The surface that the binder covers on this Bacillaceae flagellar protein runs from a few short strands near the N-terminus, across a helical face of aromatic and charged side chains, to loops rich in lysine and arginine. The binder is a 93-residue helical miniprotein. Its second helix lies along this surface, with further contacts from the following loop and the third helix.

Target sequence: MELTNCPNCDALFAKTKFRDVCDACYKEEEKKFDTVYQYIRKRENRMAMISQVVEATGVDESLIIKFVKTGKLRTSQFPNLGVLCEQCGTLTREGRLCNSCSTSLRSELNLHEQEEARRREIEIKEKRTTYFTHKS

Starting binder sequence: SLEESLEEFEKAFEIFKDIYETKDLENLSLEEYEKLTEALQDIRYVGYQIDIEIQILLNEDLPEGTFGGEELEFFEKISEELMKRIDEYLKNQ

Predicted starting complex, target first:
């Protein structure tokens, strides 16, 4: 817990794990959360994409993304809101990794394959050296 | 699963109850305050999870507030009061 200024209105408040805005702004976020929740909890809307939620409720996309990132809306129950990256937690449209983490993993795999190929080449040379040493 | 969510809810409720009933709310330590506020957060949002899981299990829409409506509203009011108290305390530092 730490004392800080609200990013929306600059009021001084106690920042916590679940409140990153002042009390007044927090109450507005909670009203918007309730509006979103009442829409998406219905079976016909449970598969909604964020754009459909924005259109239906008028709540800003950035706030809906915040609800997903903070765990207030769980993508396991609302799968079309997106998926959190398993490596860094960034919200992604599809897949288990965001683009950045996916690119990093592919780079590591390519490097590993190059290292394995080099290791095999060294092993071949060592076998030739061992054979030559025996004749010597 | 609904059973795992109910266990989470009860666990969070027991943490809340322990602090709320046994501690001096005006003199909570920082650790106690964070624990109490985390428990209230868990109660609220695990409650919403249970609502969805019940609807899925029954394969039907339920009216708003069918699961824990009065209980969740009570915890919401307590959470609001605690936030107000800590903000007032910090302003007087």

All structures and outcomes here are computed rather than measured, and real binding may differ. Each candidate is made from, and compared with, the best design so far, called the reference, which at first is the starting binder.

The first candidate combines Y45F and I56F on the binder's second helix. Y45 hydrogen bonds to target E30 and rests against F33 and K72, while binder I56 only grazes target R46. Predicted binding is reduced. No reliable pose emerges, so the new contacts are unknown. Phenylalanine lacks the hydroxyl that bonds to E30, a plausible cost, but the added bulk at 56 could also be responsible.

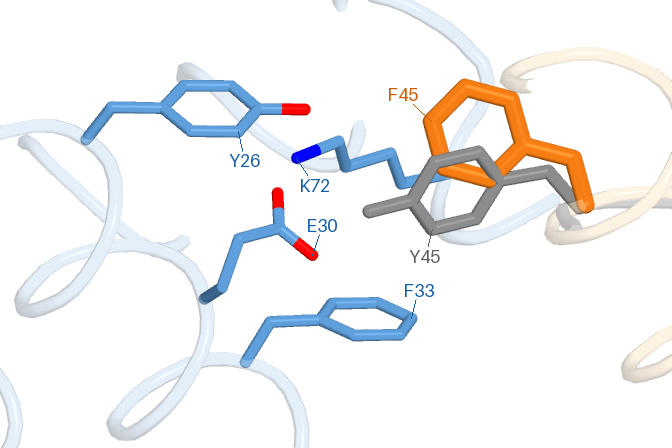
Y45F beside target Y26, E30, F33 and K72, with the old side chain gray, the new one orange and target residues blue. The close-ups each come from a single predicted structure, whose polar contacts are dashed; the text goes by what most predictions agree on, which may be fewer bonds.

On the third helix, M83Q replaces a methionine that leans on target R19. The edit is predicted to be tolerated. Glutamine keeps that contact and hydrogen bonds to the backbone of target A14, but binder D87 loses its salt bridge to R19. Gain and loss may cancel, and a tie leaves the reference as it is.

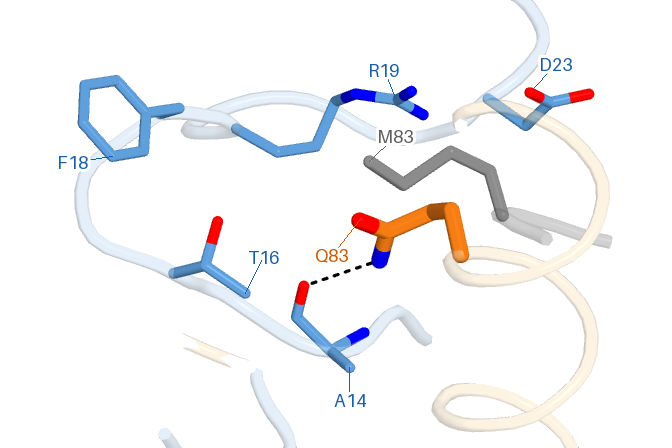
M83Q with target A14, T16, F18, R19 and D23.

M83K swaps the same methionine, beside target R19, for lysine. Predicted binding is unchanged. The lysine lies against target R19 and Y26, and any benefit from this packing may be offset by bringing two positive charges together.

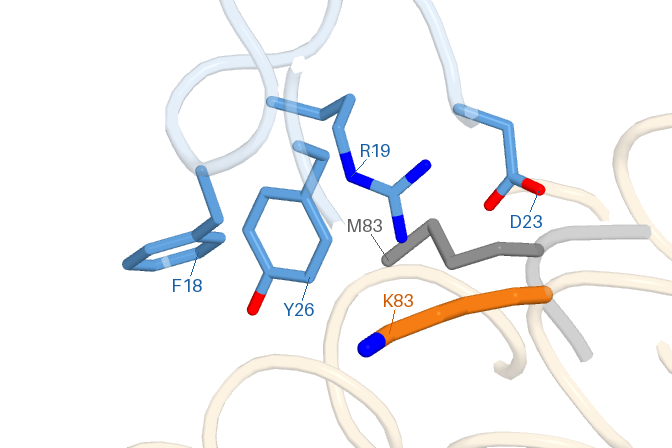
M83K with target F18, R19, D23 and Y26.

Next come Y48I and L62W together. Binder Y48, on the second helix, sits against target F33 and Y37, and L62, in the loop, makes a backbone hydrogen bond to target R41. The pair is predicted to be damaging, and the binder cannot be placed with confidence. Isoleucine probably covers the two aromatic rings poorly, although the large tryptophan might also disturb the loop.

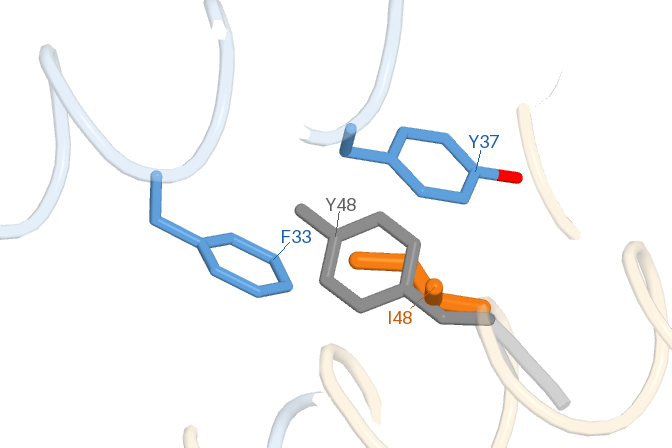
Y48I with target F33 and Y37.

I52H alters a second-helix isoleucine nestled among target Y37, R41, Q77 and F78. Predicted binding is sharply reduced. There is no dependable pose to inspect, but the rings and side-chain stems around this position offer a largely nonpolar surface, which a flat, polar histidine probably fits badly.

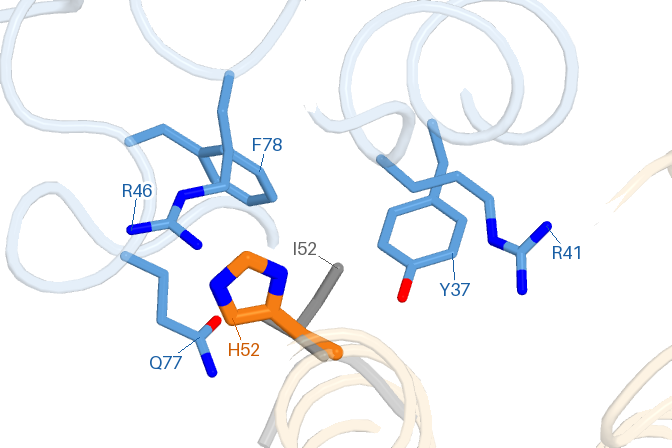
I52H with target Y37, R41, R46, Q77 and F78.

Another candidate joins E34V, on the second helix, to M83K. Binder E34 hydrogen bonds to the backbone of target M1, and binder M83 touches target R19. This combination is predicted to be advantageous, and both edits enter the reference. Valine now packs against M1, while the lysine finds no lasting partner. Since M83K alone makes no difference, the valine is the likely source of the gain, perhaps because a nonpolar side chain suits the neighbouring methionine.

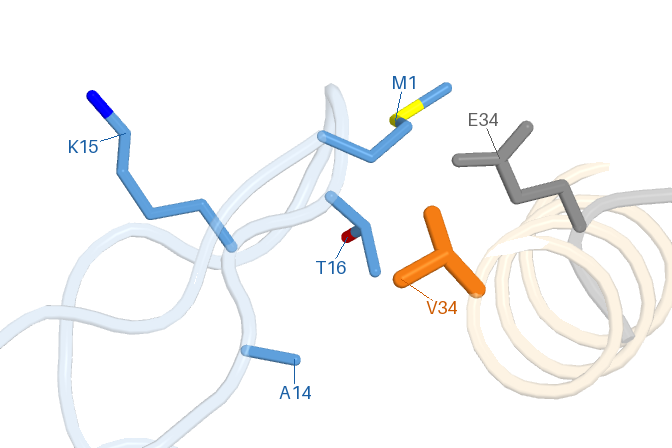
E34V with target M1, A14, K15 and T16.

Q41L and I52W both fall on the second helix. In the new reference, binder Q41 hydrogen bonds to target T16 and Y26 and touches F18, while I52 still sits among target Y37, R41, Q77 and F78. The edits are predicted to be severely damaging, and no trustworthy pose results. Leucine cannot make glutamine's side-chain hydrogen bonds, and tryptophan may be too large, but this candidate cannot separate the two effects.

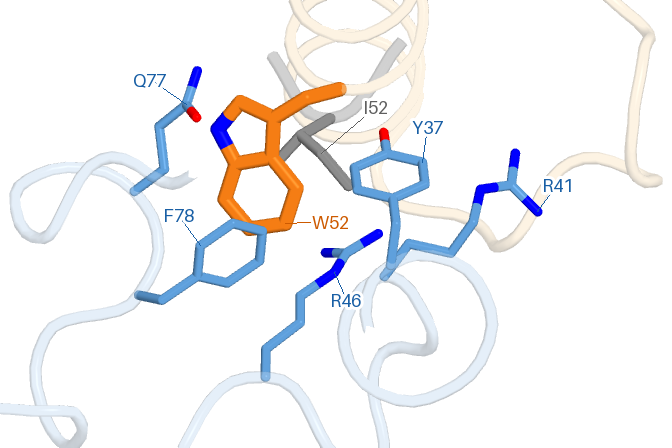
I52W with target Y37, R41, R46, Q77 and F78.

E53R reverses the charge of a second-helix glutamate that hydrogen bonds to target Q77. Predicted binding is greatly reduced. Arginine hardly reaches Q77, binder Q49 stops packing against that residue, and binder I52 loses touch with target Y37. A long, positive side chain near the target's basic loops may unsettle this whole stretch of helix.

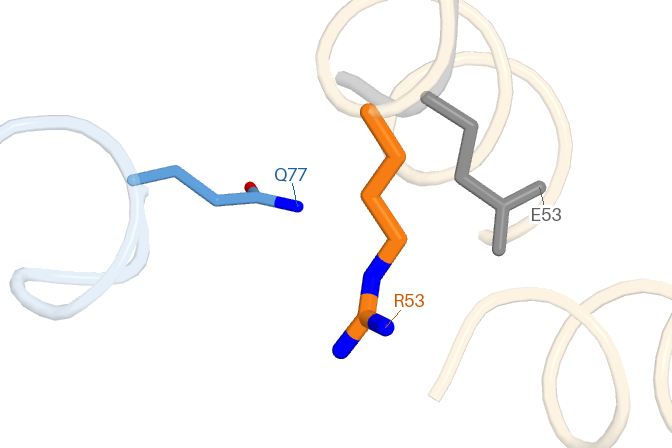
E53R with target Q77, the old binder laid onto the new pose.

Y48T and D51N change neighbouring turns of the second helix. Y48 lies against target F33 and Y37, and D51 hydrogen bonds to target Y37 and forms a salt bridge with R41. Together they are predicted to be highly damaging, leaving the binder's placement uncertain. Threonine offers far less packing surface and asparagine has no charge, so either loss, or both, could matter.

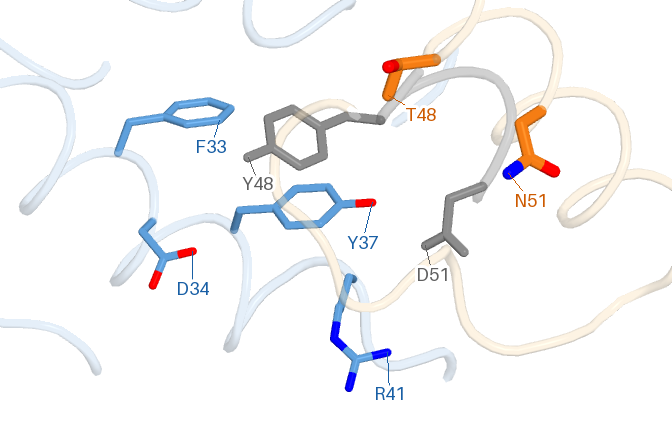
Y48T and D51N with target F33, D34, Y37 and R41.

Q41D puts an acid in place of the glutamine that bonds to target T16 and Y26 and touches F18. Predicted binding is improved, and the edit is carried forward. Aspartate gives up those hydrogen bonds but stays against F18 and forms a salt bridge with target R19. Binder T37 now also meets R19, and binder K83 pairs with target D23. The gain may come from this group of contacts as a whole.

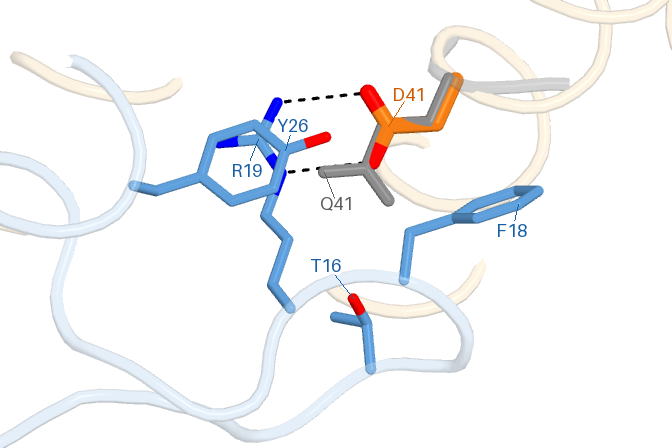
Q41D with target T16, F18, R19 and Y26.

In the binder's loop, N59E replaces an asparagine that holds target R43 through both side-chain and backbone hydrogen bonds. Predicted binding stays about the same. Only the backbone bond survives, which suggests that the side chain adds little. Glutamate forms no salt bridge despite the arginine nearby.

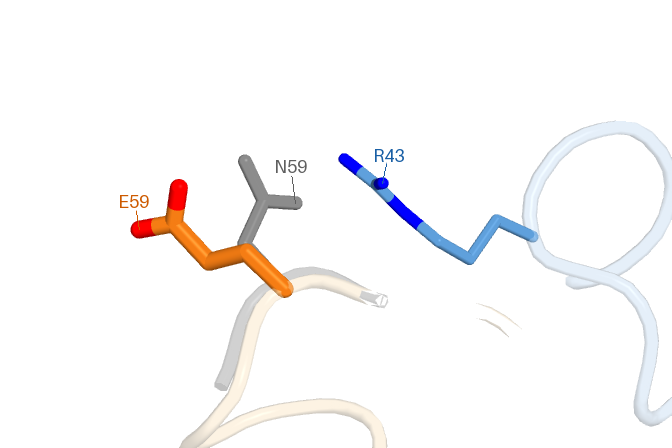
N59E with target R43.

Further along the loop, E64D shortens a glutamate that hydrogen bonds to target Q38. This is predicted to be tolerated. Aspartate keeps the bond and also touches target R41, so the shorter acid seems to do much the same job.

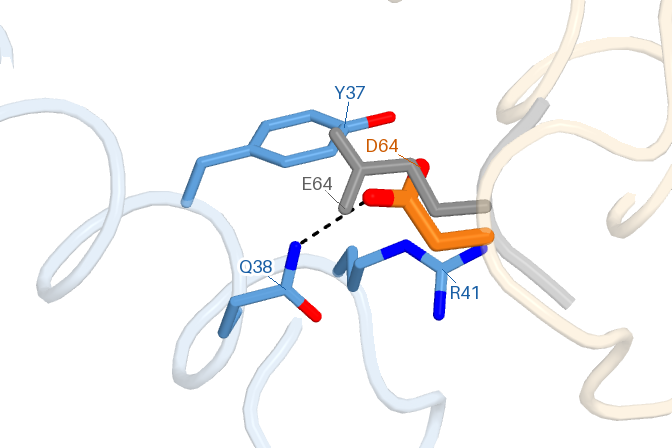
E64D with target Y37, Q38 and R41.

E8N, on the first helix, is paired with D42E, on the second. Both old residues form salt bridges, E8 with target R74 and D42 with target K17. The candidate leaves predicted binding unchanged. Binder N8 scarcely reaches R74, whereas E42 keeps its bridge and adds contact with target F18. Either the bridge to R74 is worth little or the gains make up for it.

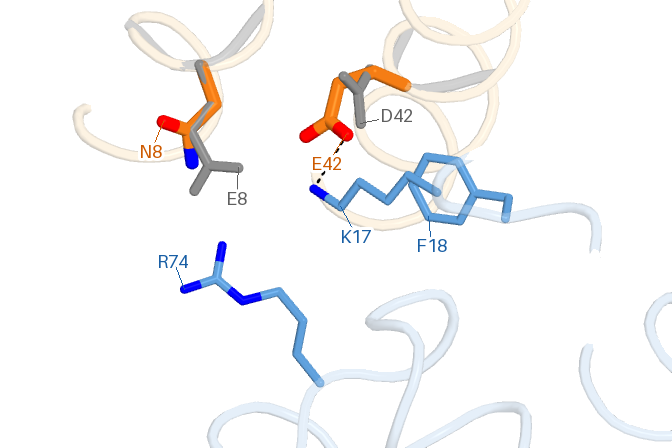
D42E and E8N with target K17, F18 and R74.

I52W now appears alone, replacing the isoleucine held among target Y37, R41, Q77 and F78. It is predicted to be strongly damaging. Tryptophan rests on target R46 and Q77, leaving Y37, R41 and F78, and binder Q49 and E53 lose their hydrogen bonds to Q77. The ring appears too large for the site, which could be enough to explain the earlier result with Q41L.

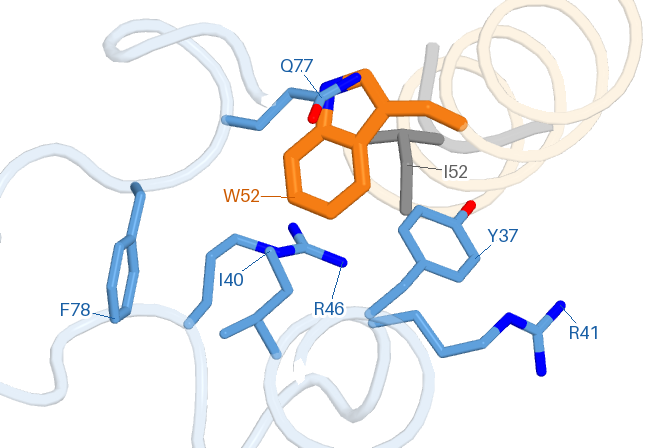
I52W with target Y37, I40, R41, R46, Q77 and F78.

I52L gives that position leucine, alongside E38D on the same helix. Binder E38 touches target T16 and K17 and bonds to the K17 backbone. The two edits are predicted to be tolerated. Aspartate preserves that bond, and leucine keeps target R41, Q77 and F78 while exchanging Y37 for R46. Set beside histidine and tryptophan, this suggests that position 52 needs an aliphatic side chain of about isoleucine's size.

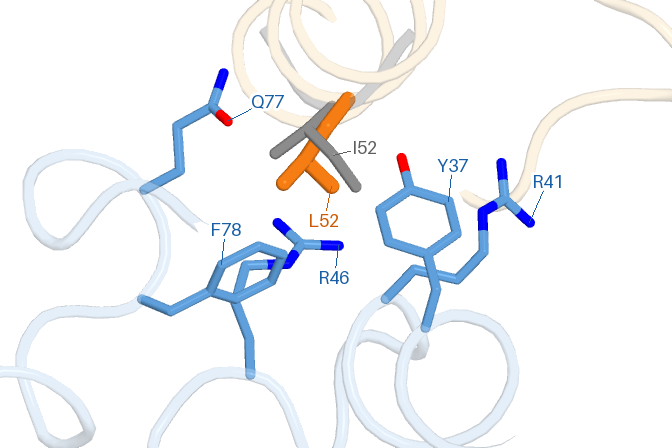
I52L with target Y37, R41, R46, Q77 and F78.

The next candidate carries D41L and Y45H. Binder D41 touches target F18 and pairs with R19, while Y45 contacts target F18, F33 and K72 and hydrogen bonds to Y26, E30 and K72. Predicted binding is essentially unchanged. Leucine settles against target Y26, and histidine retains the E30 bond and the packing on F33 and K72. The salt bridge at 41 thus seems replaceable, perhaps with help from new hydrogen bonds that binder Y48 and Q49 make to target D34 and Q77, respectively.

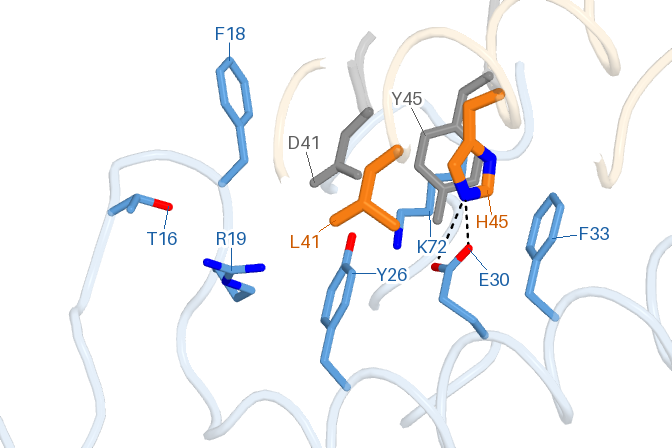
Y45H and D41L with target F18, R19, Y26, E30, F33 and K72.

Q49G removes a second-helix side chain that hydrogen bonds to target R74 and lies against R74 and Q77. The removal is predicted to be tolerated. Glycine keeps the backbone hydrogen bond to Q77, and binder E53 gains packing there, which may compensate. A well-connected side chain is not always a necessary one.

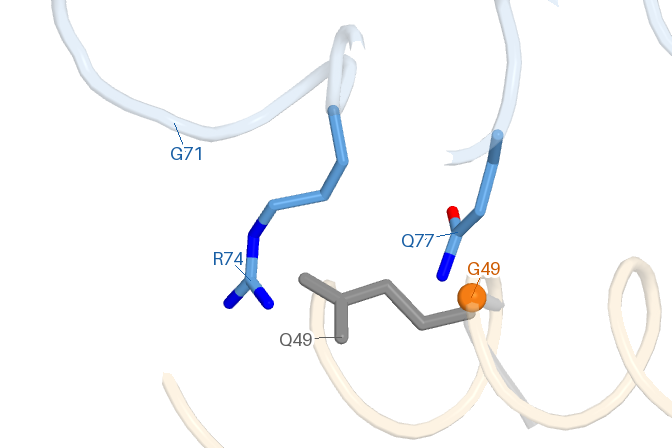
Q49G with target G71, R74 and Q77.

Back on the third helix, K83Q neutralizes the lysine that forms a salt bridge with target D23. Predicted binding is improved, and this candidate becomes the reference. Glutamine lies against both target R19 and D23, and a neutral side chain may sit more easily between opposite charges. Yet glutamine and lysine each tie with methionine in the starting binder, so the advantage may depend on the edits adopted since. The contacts do not fully explain it.

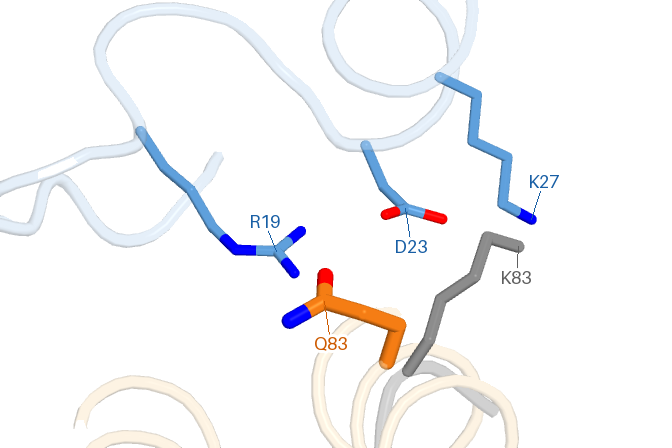
K83Q with target R19, D23 and K27.

D41M is combined with the loop edit D61Q. Binder D41 meets target F18 and R19, and D61 rests on target R43 and bonds to its backbone. Predicted binding is much reduced. Methionine packs against target F18 and Y26 without the salt bridge, while glutamine keeps the backbone bond and touches target K42. Removing two acids near basic residues may be costly, but the D41L candidate loses the same bridge without penalty, so neither edit can be singled out.

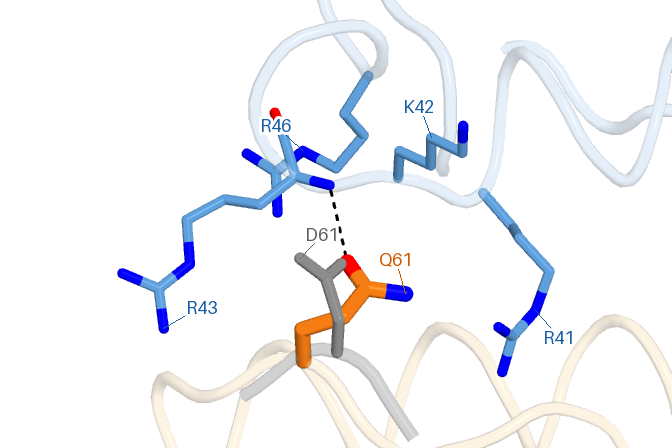
D61Q with target R41, K42, R43 and R46.

The best design overall is the K83Q candidate, which differs from the start by E34V, Q41D and M83Q. Its predicted binding is greatly improved over the start, and its interface is modelled with confidence.

Final binder sequence: SLEESLEEFEKAFEIFKDIYETKDLENLSLEEYVKLTEALDDIRYVGYQIDIEIQILLNEDLPEGTFGGEELEFFEKISEELQKRIDEYLKNQ

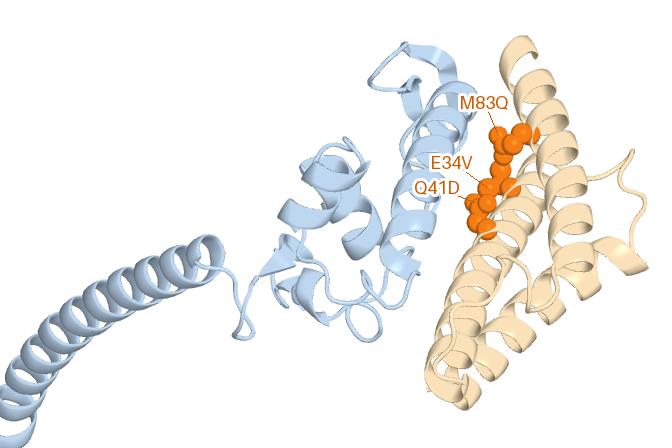
The whole final complex, with the target pale blue, the binder pale orange and the side chains that differ from the start as orange spheres.

The predictions favor a binder anchored by its second helix. Position 52 wants a medium-sized aliphatic side chain, isoleucine or leucine, against target R41, Q77 and F78, and position 53 does far better with glutamate than with arginine beside target Q77. Tyrosine at 48, over target F33 and Y37, and a ring at 45 that can hydrogen bond to target E30 also look valuable, though that evidence comes from paired edits.

Around this core, the predictions favor valine at binder position 34 against target M1, aspartate at 41 facing target R19 and, in that setting, neutral glutamine at 83 between target R19 and D23. Binder positions 8, 38, 42, 49, 59 and 64 accept the substitutions tried with little predicted effect. The changes to avoid are a polar or oversized ring at 52, arginine at 53, and the combinations that remove the hydroxyl at 45 while enlarging 56, take the ring from 48, or strip the acids from both 41 and 61.